# Editing a helical minibinder against a bacterial pyrophosphokinase

A surface that mixes charged side chains, exposed loop backbone and small nonpolar patches poses a difficult chemical problem. Covering it strips water from polar groups, which then need new partners, while the nonpolar patches need a close fit. This site on bacterial 2-amino-4-hydroxy-6-hydroxymethyldihydropteridine pyrophosphokinase, an enzyme of folate synthesis, is such a surface. A 70-residue minibinder meets it with two helices.

Target sequence: MQTVDAYIGLGSNLSDPQEQVTRALQELDSISDTHLMKASGLYVSKPMGPSDQPDYVNAVAKISTSLPPESLLIELQGIEQAHQRQRKDQRWGPRTLDLDIILFGDLQMDTKTLQIPHYGVAEREFVLIPLQELQADLIIPGKGPVEDLIAQLPPYELSRINNQNDQA

Starting binder sequence: GLRRRLRRLRRQLRRYSRRHAESGARLRELAAEGLADSHRAHTVERDYAYLGPNADRLRRMIAEVERALQ

Computed backbone of the complex, before any changes:
């Protein structure tokens, strides 16, 4: 069995975004031929612009998988759809959960269906900061070390959630 | 210093503005190919929605630094 370490970005700003992301992290471990190896904490940021929208919650997961990237994408889409169906009146509205393949080993690909490394990885503090938490010395193929990419970011506001109410 | 910060902010704005325009063009291409509902289109749409407001924020920050240099 040939396994690859992949990094999955998770994001939500609807329908209890912290719970959406937390449940999705556990569901990654249930994908066939795949195991959750590590997860970052949850990170919160305020939405930009004039609308009154909920805060964004993001996390990154490191998984080990023997699925090809296209098959993994299909599995991730299955999880997204299950989260969307829990809000049965929302199939035509904004998505409740986004799952993205950020990295897939050292692979670089750009097809009509999938781009790896993820198209926006080098500009997203809410991906780069959780990635650094998981692997401080990570090299993003074609882009360089995560720490160098973070150093080049414009100022950002991002807060790590470290609280679990049930254990207080 | 403020001059160094201004040069950095201007570089970042040029990058984000270019990426925002590229994302918009890619969305139009995907829609023309019947792929507007695809995973790829959704991914690009989120980048587009992220890059636009962040470019606006960079413009405001640049204006603040320019005022401070007067």
């Amino acid at each position: 069995m040939q396994t690859v370490d992949a990094y999955i970005g998770l994001g939500s700003n609807l329908s209890d975004p912290q719970e959406q992301v937390t449940r999705a992290l556990q569901e990654l471990d249930s994908i066939s031929d795949t195991h959750l190896m590590k997860a970052s904490g949850l990170y919160v940021s305020k939405p930009m612009g004039p609308s009154d929208q909920p805060d964004y919650v993001n996390a990154v997961a490191k998984i080990s998988t023997s699925l090809p990237p296209e098959s993994l994408l299909i599995e991730l889409q299955g999880i997204e759809q299950a989260h969307q169906r829990q809000r049965k009146d929302q199939r035509w509205g904004p998505r409740t959960l986004d799952l993205d393949i950020i990295l897939f080993g050292d692979l670089q690909m750009d097809t009509k269906t999938l781009q790896i490394p993820h198209y926006g990885v080098a500009e997203r503090e809410f991906v780069l900061i959780p990635l650094q938490e998981l692997q401080a010395d990570l090299i993003i193929p074609g882009k360089g070390p995560v720490e160098d990419l973070i150093a080049q970011l414009p100022p950002y506001e991002l807060s790590r959630i470290n609280n679990q109410n049930d254990q207080a | 210093g403020l001059r160094r910060r201004l040069r950095r902010l201007r570089r970042q704005l040029r990058r984000y503005s270019r990426r925002h325009a590229e994302s918009g063009a890619r969305l139009r291409e995907l829609a023309a190919e019947g792929l507007a509902d695809s995973h790829r289109a959704h991914t690009v749409e989120r980048d587009y929605a992220y890059l636009g407001p962040n470019a606006d924020r960079l413009r405001r920050m640049i204006a603040e630094v320019e005022r401070a240099l007067q």

Every structure here is computed rather than measured, and every effect reflects a computed assessment of the modelled interface. Each candidate is made from the best design so far and compared with it. Residues belong to the binder unless identified as the target's.

## Candidate 1: E33P/T43D

E33, in helix 1, forms a salt bridge with target K112, while T43, in helix 2, rests against target H118. Together the edits are predicted to be strongly deleterious.

No reliable bound arrangement emerges. Proline may disrupt the helix, and aspartate may be costly to bury, but their effects cannot be separated.

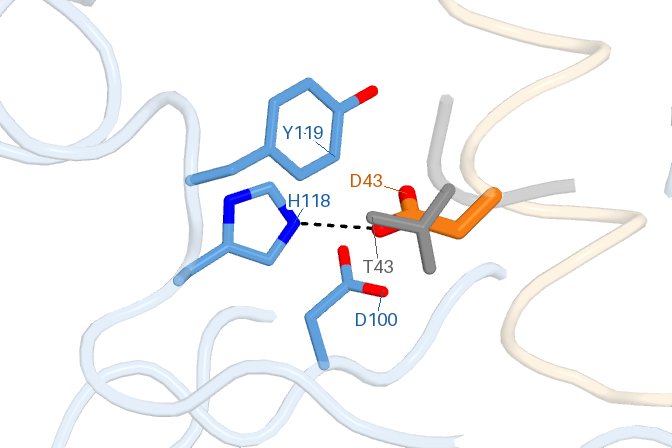
T43D near target D100, H118 and Y119, with the old side chain gray, the new one orange and target residues blue. Dashes in these pictures mark polar contacts in a single prediction; the text goes by what most predictions agree on, which may be fewer bonds.

## Candidate 2: L9I

L9, in helix 1, only grazes target P155. With isoleucine, predicted binding is reduced.

I9 makes no lasting contact, and elsewhere R19 loses its packing against target Y119. Isoleucine branches close to the backbone and suits helices less well than leucine, which could subtly alter the fit.

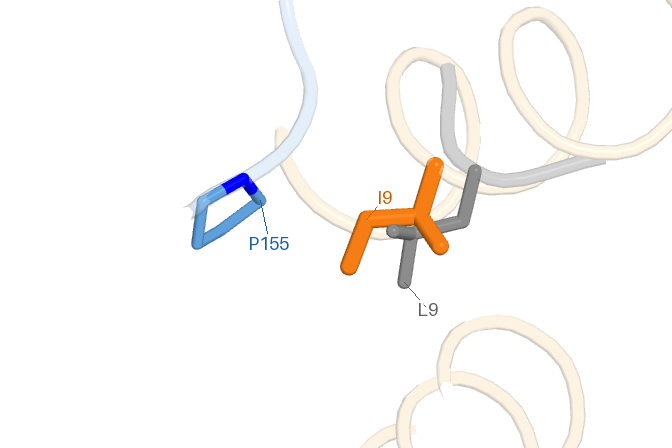
L9I beside target P155.

## Candidate 3: Q12F

Q12, in helix 1, hydrogen-bonds to the backbone of target Q152 and lies against target P154. The edit is predicted to be neutral and is not kept.

F12 packs against target L153 and P154. Nonpolar contact with this loop may roughly compensate for the missing hydrogen bond.

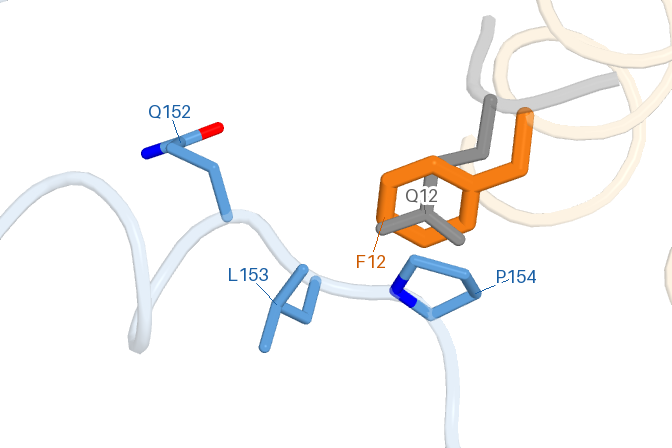
Q12F with target Q152, L153 and P154.

## Candidate 4: R46M

R46, in helix 2, lies against target D98 and forms a salt bridge with it. Predicted binding is essentially unchanged, so arginine stays.

M46 merely brushes target Y56, D98 and R124. The salt bridge may offer little net benefit, as often happens when both charges are well solvated apart.

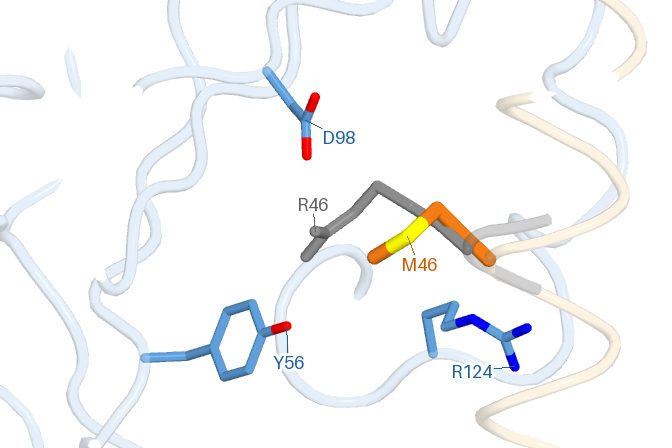
R46M near target Y56, D98 and R124.

## Candidate 5: R19I

From helix 1, R19 packs against target Y119, hydrogen-bonds to its backbone and pairs with target E123, though it also approaches positively charged target K143. This candidate is predicted to bind worse.

I19 touches target E123 but offers it no polar partner. Arginine's polar interactions apparently outweigh any repulsion from the nearby lysine.

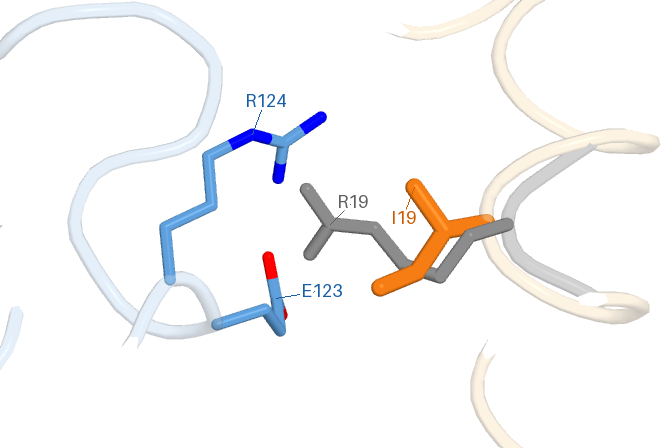
R19I near target E123 and R124, with the old binder overlaid on the new pose.

## Candidate 6: R8H

R8, in helix 1, hydrogen-bonds to the target backbone at A151 and L153. Histidine is computed to make little difference and is not adopted.

H8 retains the bond to target L153, and neighboring L9 settles against target P155. Arginine's full reach seems dispensable here.

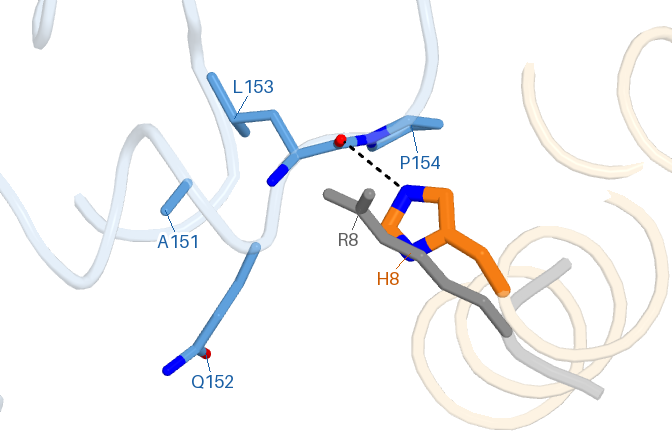
R8H along target A151, Q152, L153 and P154.

## Candidate 7: R15I

R15, in helix 1, meets target E123 through packing and a salt bridge. The edit is predicted to destabilize the complex.

I15 has no persistent partner. The binder shifts, and R8, Q12 and Y16 lose hydrogen bonds to the target backbone, suggesting that a polar link to target E123 helps position this helix.

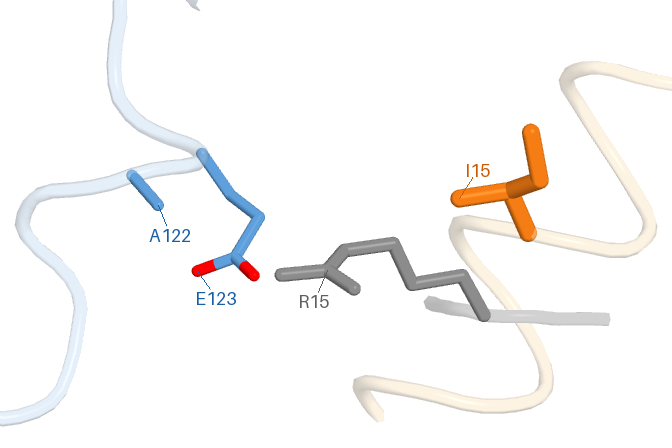
R15I beside target A122 and E123.

## Candidate 8: R15S/R26M

Serine replaces the same partner of target E123, while methionine replaces R26, which lightly touches target D110 from farther along helix 1. The combination is computed to be unfavorable.

Neither new side chain holds a target contact. Serine is probably too short to reach the glutamate, although R26M could also contribute.

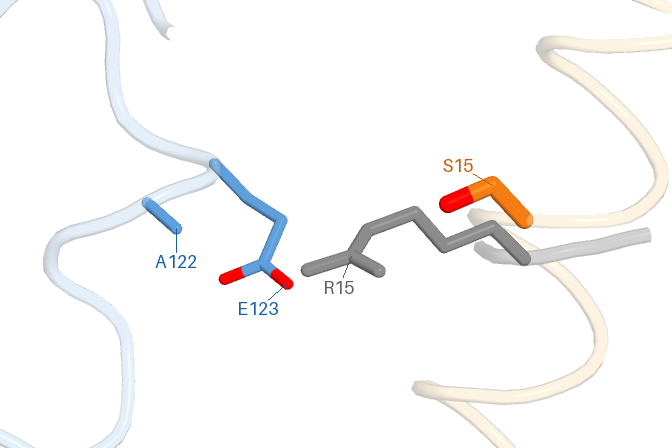
R15S beside target A122 and E123.

## Candidate 9: Y50K

Y50, in helix 2, packs against target F126 and hydrogen-bonds to target E125 and the backbone of target E123. Predicted binding is sharply reduced.

The binder can no longer be placed with confidence. Although lysine could complement the nearby acids, its flexible chain probably cannot replace a broad ring carrying a precisely placed hydroxyl.

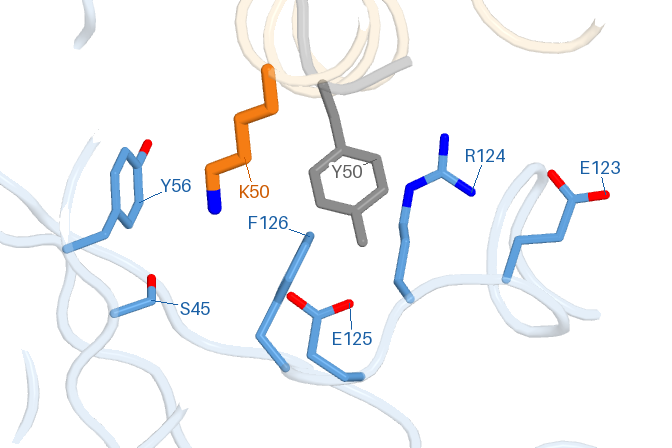
Y50K among target S45, Y56, E123, R124, E125 and F126.

## Candidate 10: R40E

R40, in helix 2, forms a salt bridge with target D110, hydrogen-bonds to target Q115 and the T111 backbone, and lies across target K112 and T113. The edit is predicted to destabilize the complex severely.

The modelled arrangement is too uncertain to assign contacts. Glutamate plausibly repels target D110, and its carboxylate cannot donate hydrogen bonds to backbone carbonyls.

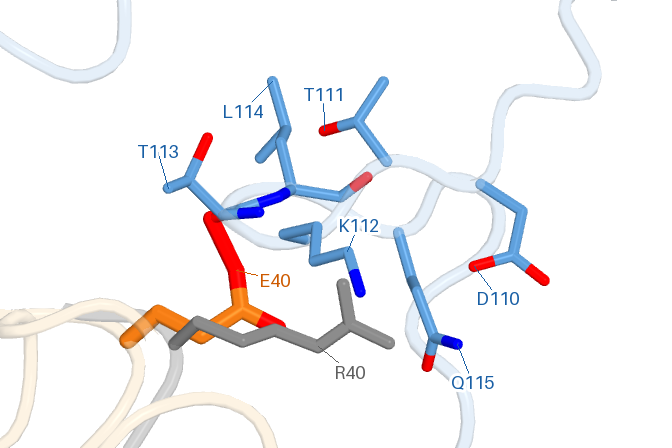
R40E beside the target segment from D110 to Q115.

## Candidate 11: L9I/E33L

In helix 1, L9 skims target P155 and E33 pairs with target K112. These edits are predicted to be deleterious, so the starting binder remains the best design so far.

Neither replacement engages the target consistently. Because L9I alone is already computed to be unfavorable, this result does not show that the salt bridge matters.

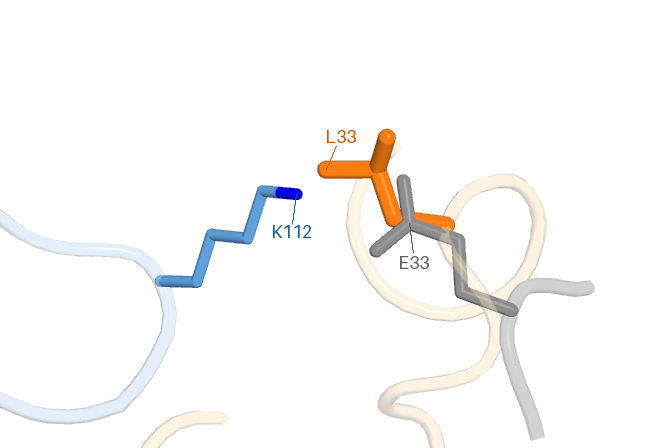
E33L near target K112.

## Candidate 12: P53K

P53 sits within helix 2, against target M48. Predicted binding is improved, and P53K is carried forward.

K53 hydrogen-bonds to target Q53, while R40 gains packing against target L114 and V44 against target Y119. The benefit may come mainly from removing proline, which lacks the backbone NH needed for regular helical hydrogen bonding.

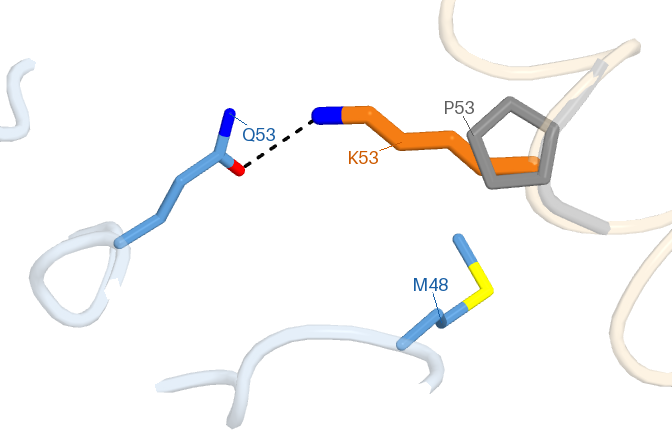
P53K with target M48 and Q53.

## Candidate 13: R57V

In the best design so far, R57 of helix 2 contacts target M48 and hydrogen-bonds to the backbone of target P155. Valine is computed to be unfavorable.

V57 still touches target M48 but cannot make the hydrogen bond. That loss, perhaps with valine's weaker preference for helices, is a likely cause.

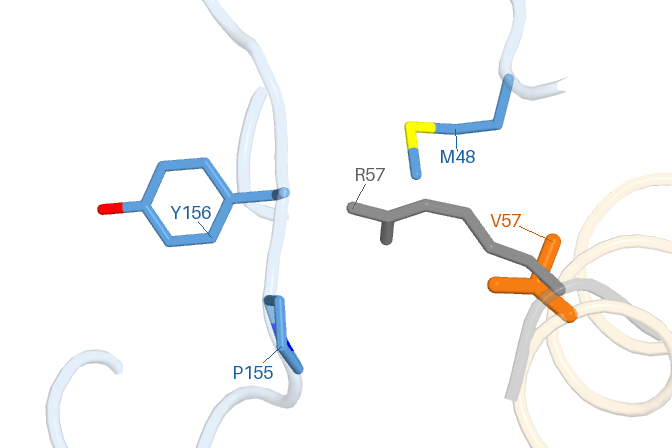
R57V near target M48, P155 and Y156.

## Candidate 14: Y16N/L35V

Y16, in helix 1, packs against target E123 and P154 and hydrogen-bonds to the former's backbone. L35, in the connecting loop, leans on target K112. The candidate is predicted to bind far worse.

N16 has no stable contact, and V35 scarcely reaches target K112. Losing a ring that spans separate target segments is a plausible explanation, but neither edit is tested alone.

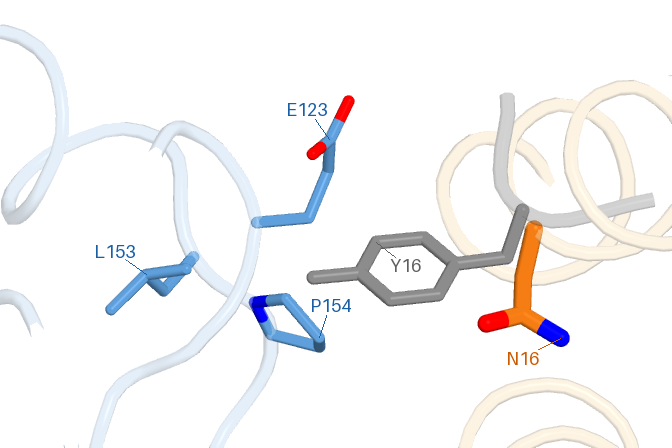
Y16N near target E123, L153 and P154.

## Candidate 15: Q12N/R40N

Q12 now touches target P154 and hydrogen-bonds to the backbone of target L153. R40 pairs with target D110 and contacts target T111, T113, L114 and Q115. The pair is predicted to stabilize the complex, and both edits join P53K.

N12 keeps only the packing against target P154. N40 gives up the salt bridge but hydrogen-bonds to the target backbone at T111, K112, L114 and Q115, and packs against target T113 and L114. A compact amide that both donates and accepts hydrogen bonds may suit this exposed backbone, though the gain belongs to the edits jointly.

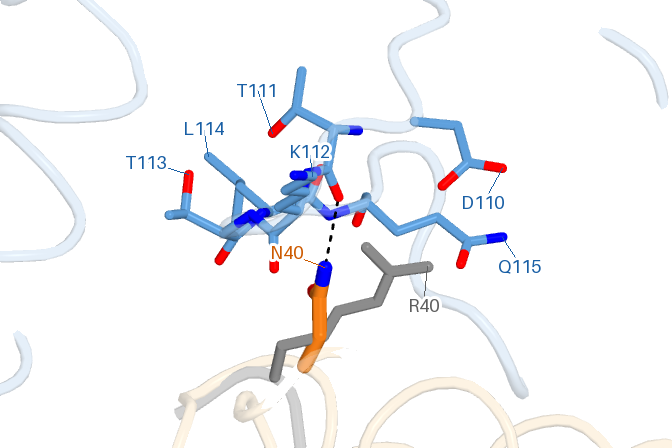
R40N beside the target segment from D110 to Q115.

## Candidate 16: E22F/D47Y

E22, in helix 1, makes glancing contact with target Y119. D47, in helix 2, packs against that ring and pairs with target R124, close to the like charge of target E123. The combination is computed to be highly unfavorable.

F22 remains marginal, while Y47 packs against target Y119, G120 and R124 and hydrogen-bonds to target E123. However, R15 and Y16 lose their packing against that glutamate. The bulky Y47 may disturb its neighbors, although a cost from E22F cannot be excluded.

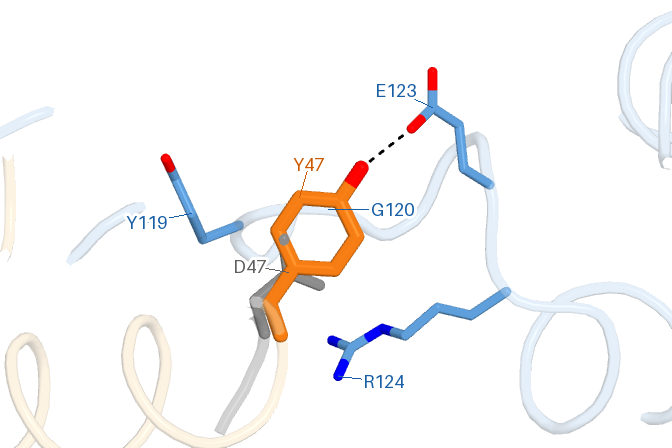
D47Y among target Y119, G120, E123 and R124.

## Candidate 17: R15H/E33Y

R15 packs and pairs with target E123 and hydrogen-bonds to the backbone of target A122. E33 now only brushes target K112. Predicted binding is about the same, and neither edit is kept.

H15 hydrogen-bonds to target E123, and Y33 lies against target K112. Histidine may preserve the polar link missing with isoleucine or serine, or the tyrosine contact may offset a loss.

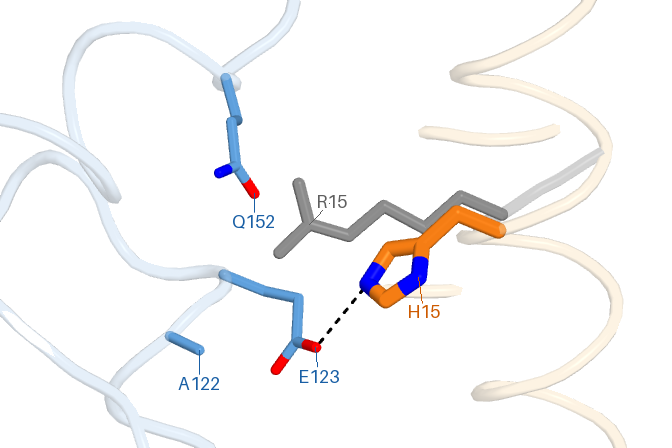
R15H with target A122, E123 and Q152.

## Candidate 18: K53G

In the best design so far, K53 rests against target M48. Glycine is predicted to be neutral, and lysine is retained.

G53 hardly contacts target M48. That the side chain can go without a clear penalty supports the idea that the earlier gain comes from removing proline.

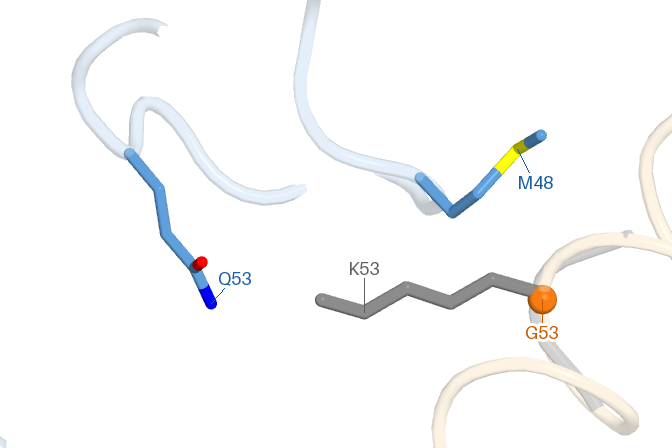
K53G near target M48 and Q53.

## Candidate 19: D47M

D47 contacts target Y119 and sits between opposing influences, a salt bridge with target R124 and the negative charge of target E123. Methionine is predicted to be beneficial and is carried forward.

M47 packs against target Y119, G120 and R124. It probably relieves repulsion and avoids burying a carboxylate, while its flexible chain may fit more easily than a rigid tyrosine ring.

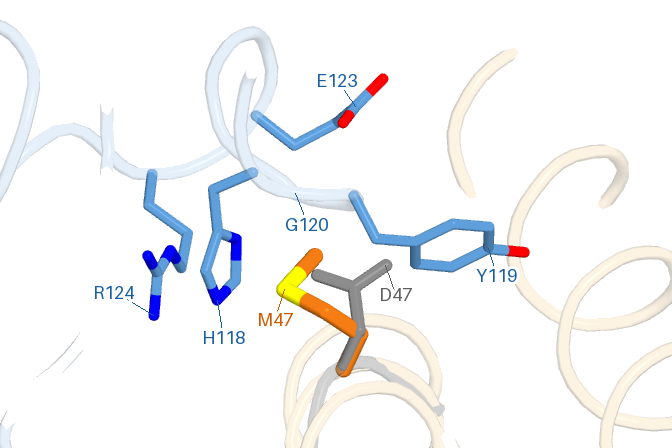
D47M among target H118, Y119, G120, E123 and R124.

## The resulting design

The best design overall carries Q12N/R40N/D47M/P53K. It is predicted to bind far better than the starting binder, and its interface is modelled with confidence.

Final binder sequence: GLRRRLRRLRRNLRRYSRRHAESGARLRELAAEGLADSHNAHTVERMYAYLGKNADRLRRMIAEVERALQ

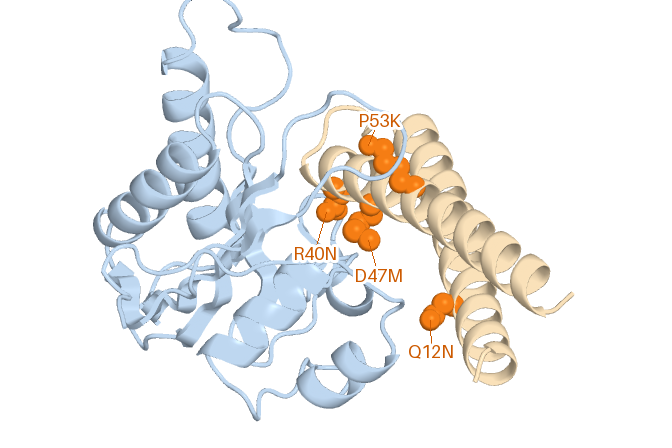
The whole final complex, with the target pale blue, the binder pale orange and the Q12N/R40N/D47M/P53K side chains as orange spheres.

## What this target wants from a binder

On helix 1, the predictions favor polar side chains long enough to reach target E123, as R15 and R19 do. They also support keeping aromatic Y16 between target E123 and P154, although that evidence comes from a paired edit.

On helix 2, they favor tyrosine at position 50 against target E125 and F126, flexible, uncharged methionine at 47 against target Y119 and R124, and a long hydrogen-bond donor at 57 for the backbone of target P155. Asparagine at 40, favored together with N12, complements the target backbone from T111 to Q115. Positions 8, 12 and 46 appear more tolerant, and position 53 accepts either lysine or glycine.

The predictions argue against proline at 53, negative charge at 40, lysine at 50, and the beta-branched replacements tried at 9, 15, 19 and 57. A bulky ring at 47 also warrants caution. Salt bridges need judging individually: those to target E123 appear worth preserving, whereas those from positions 40, 46 and 47 can be given up with suitable replacements.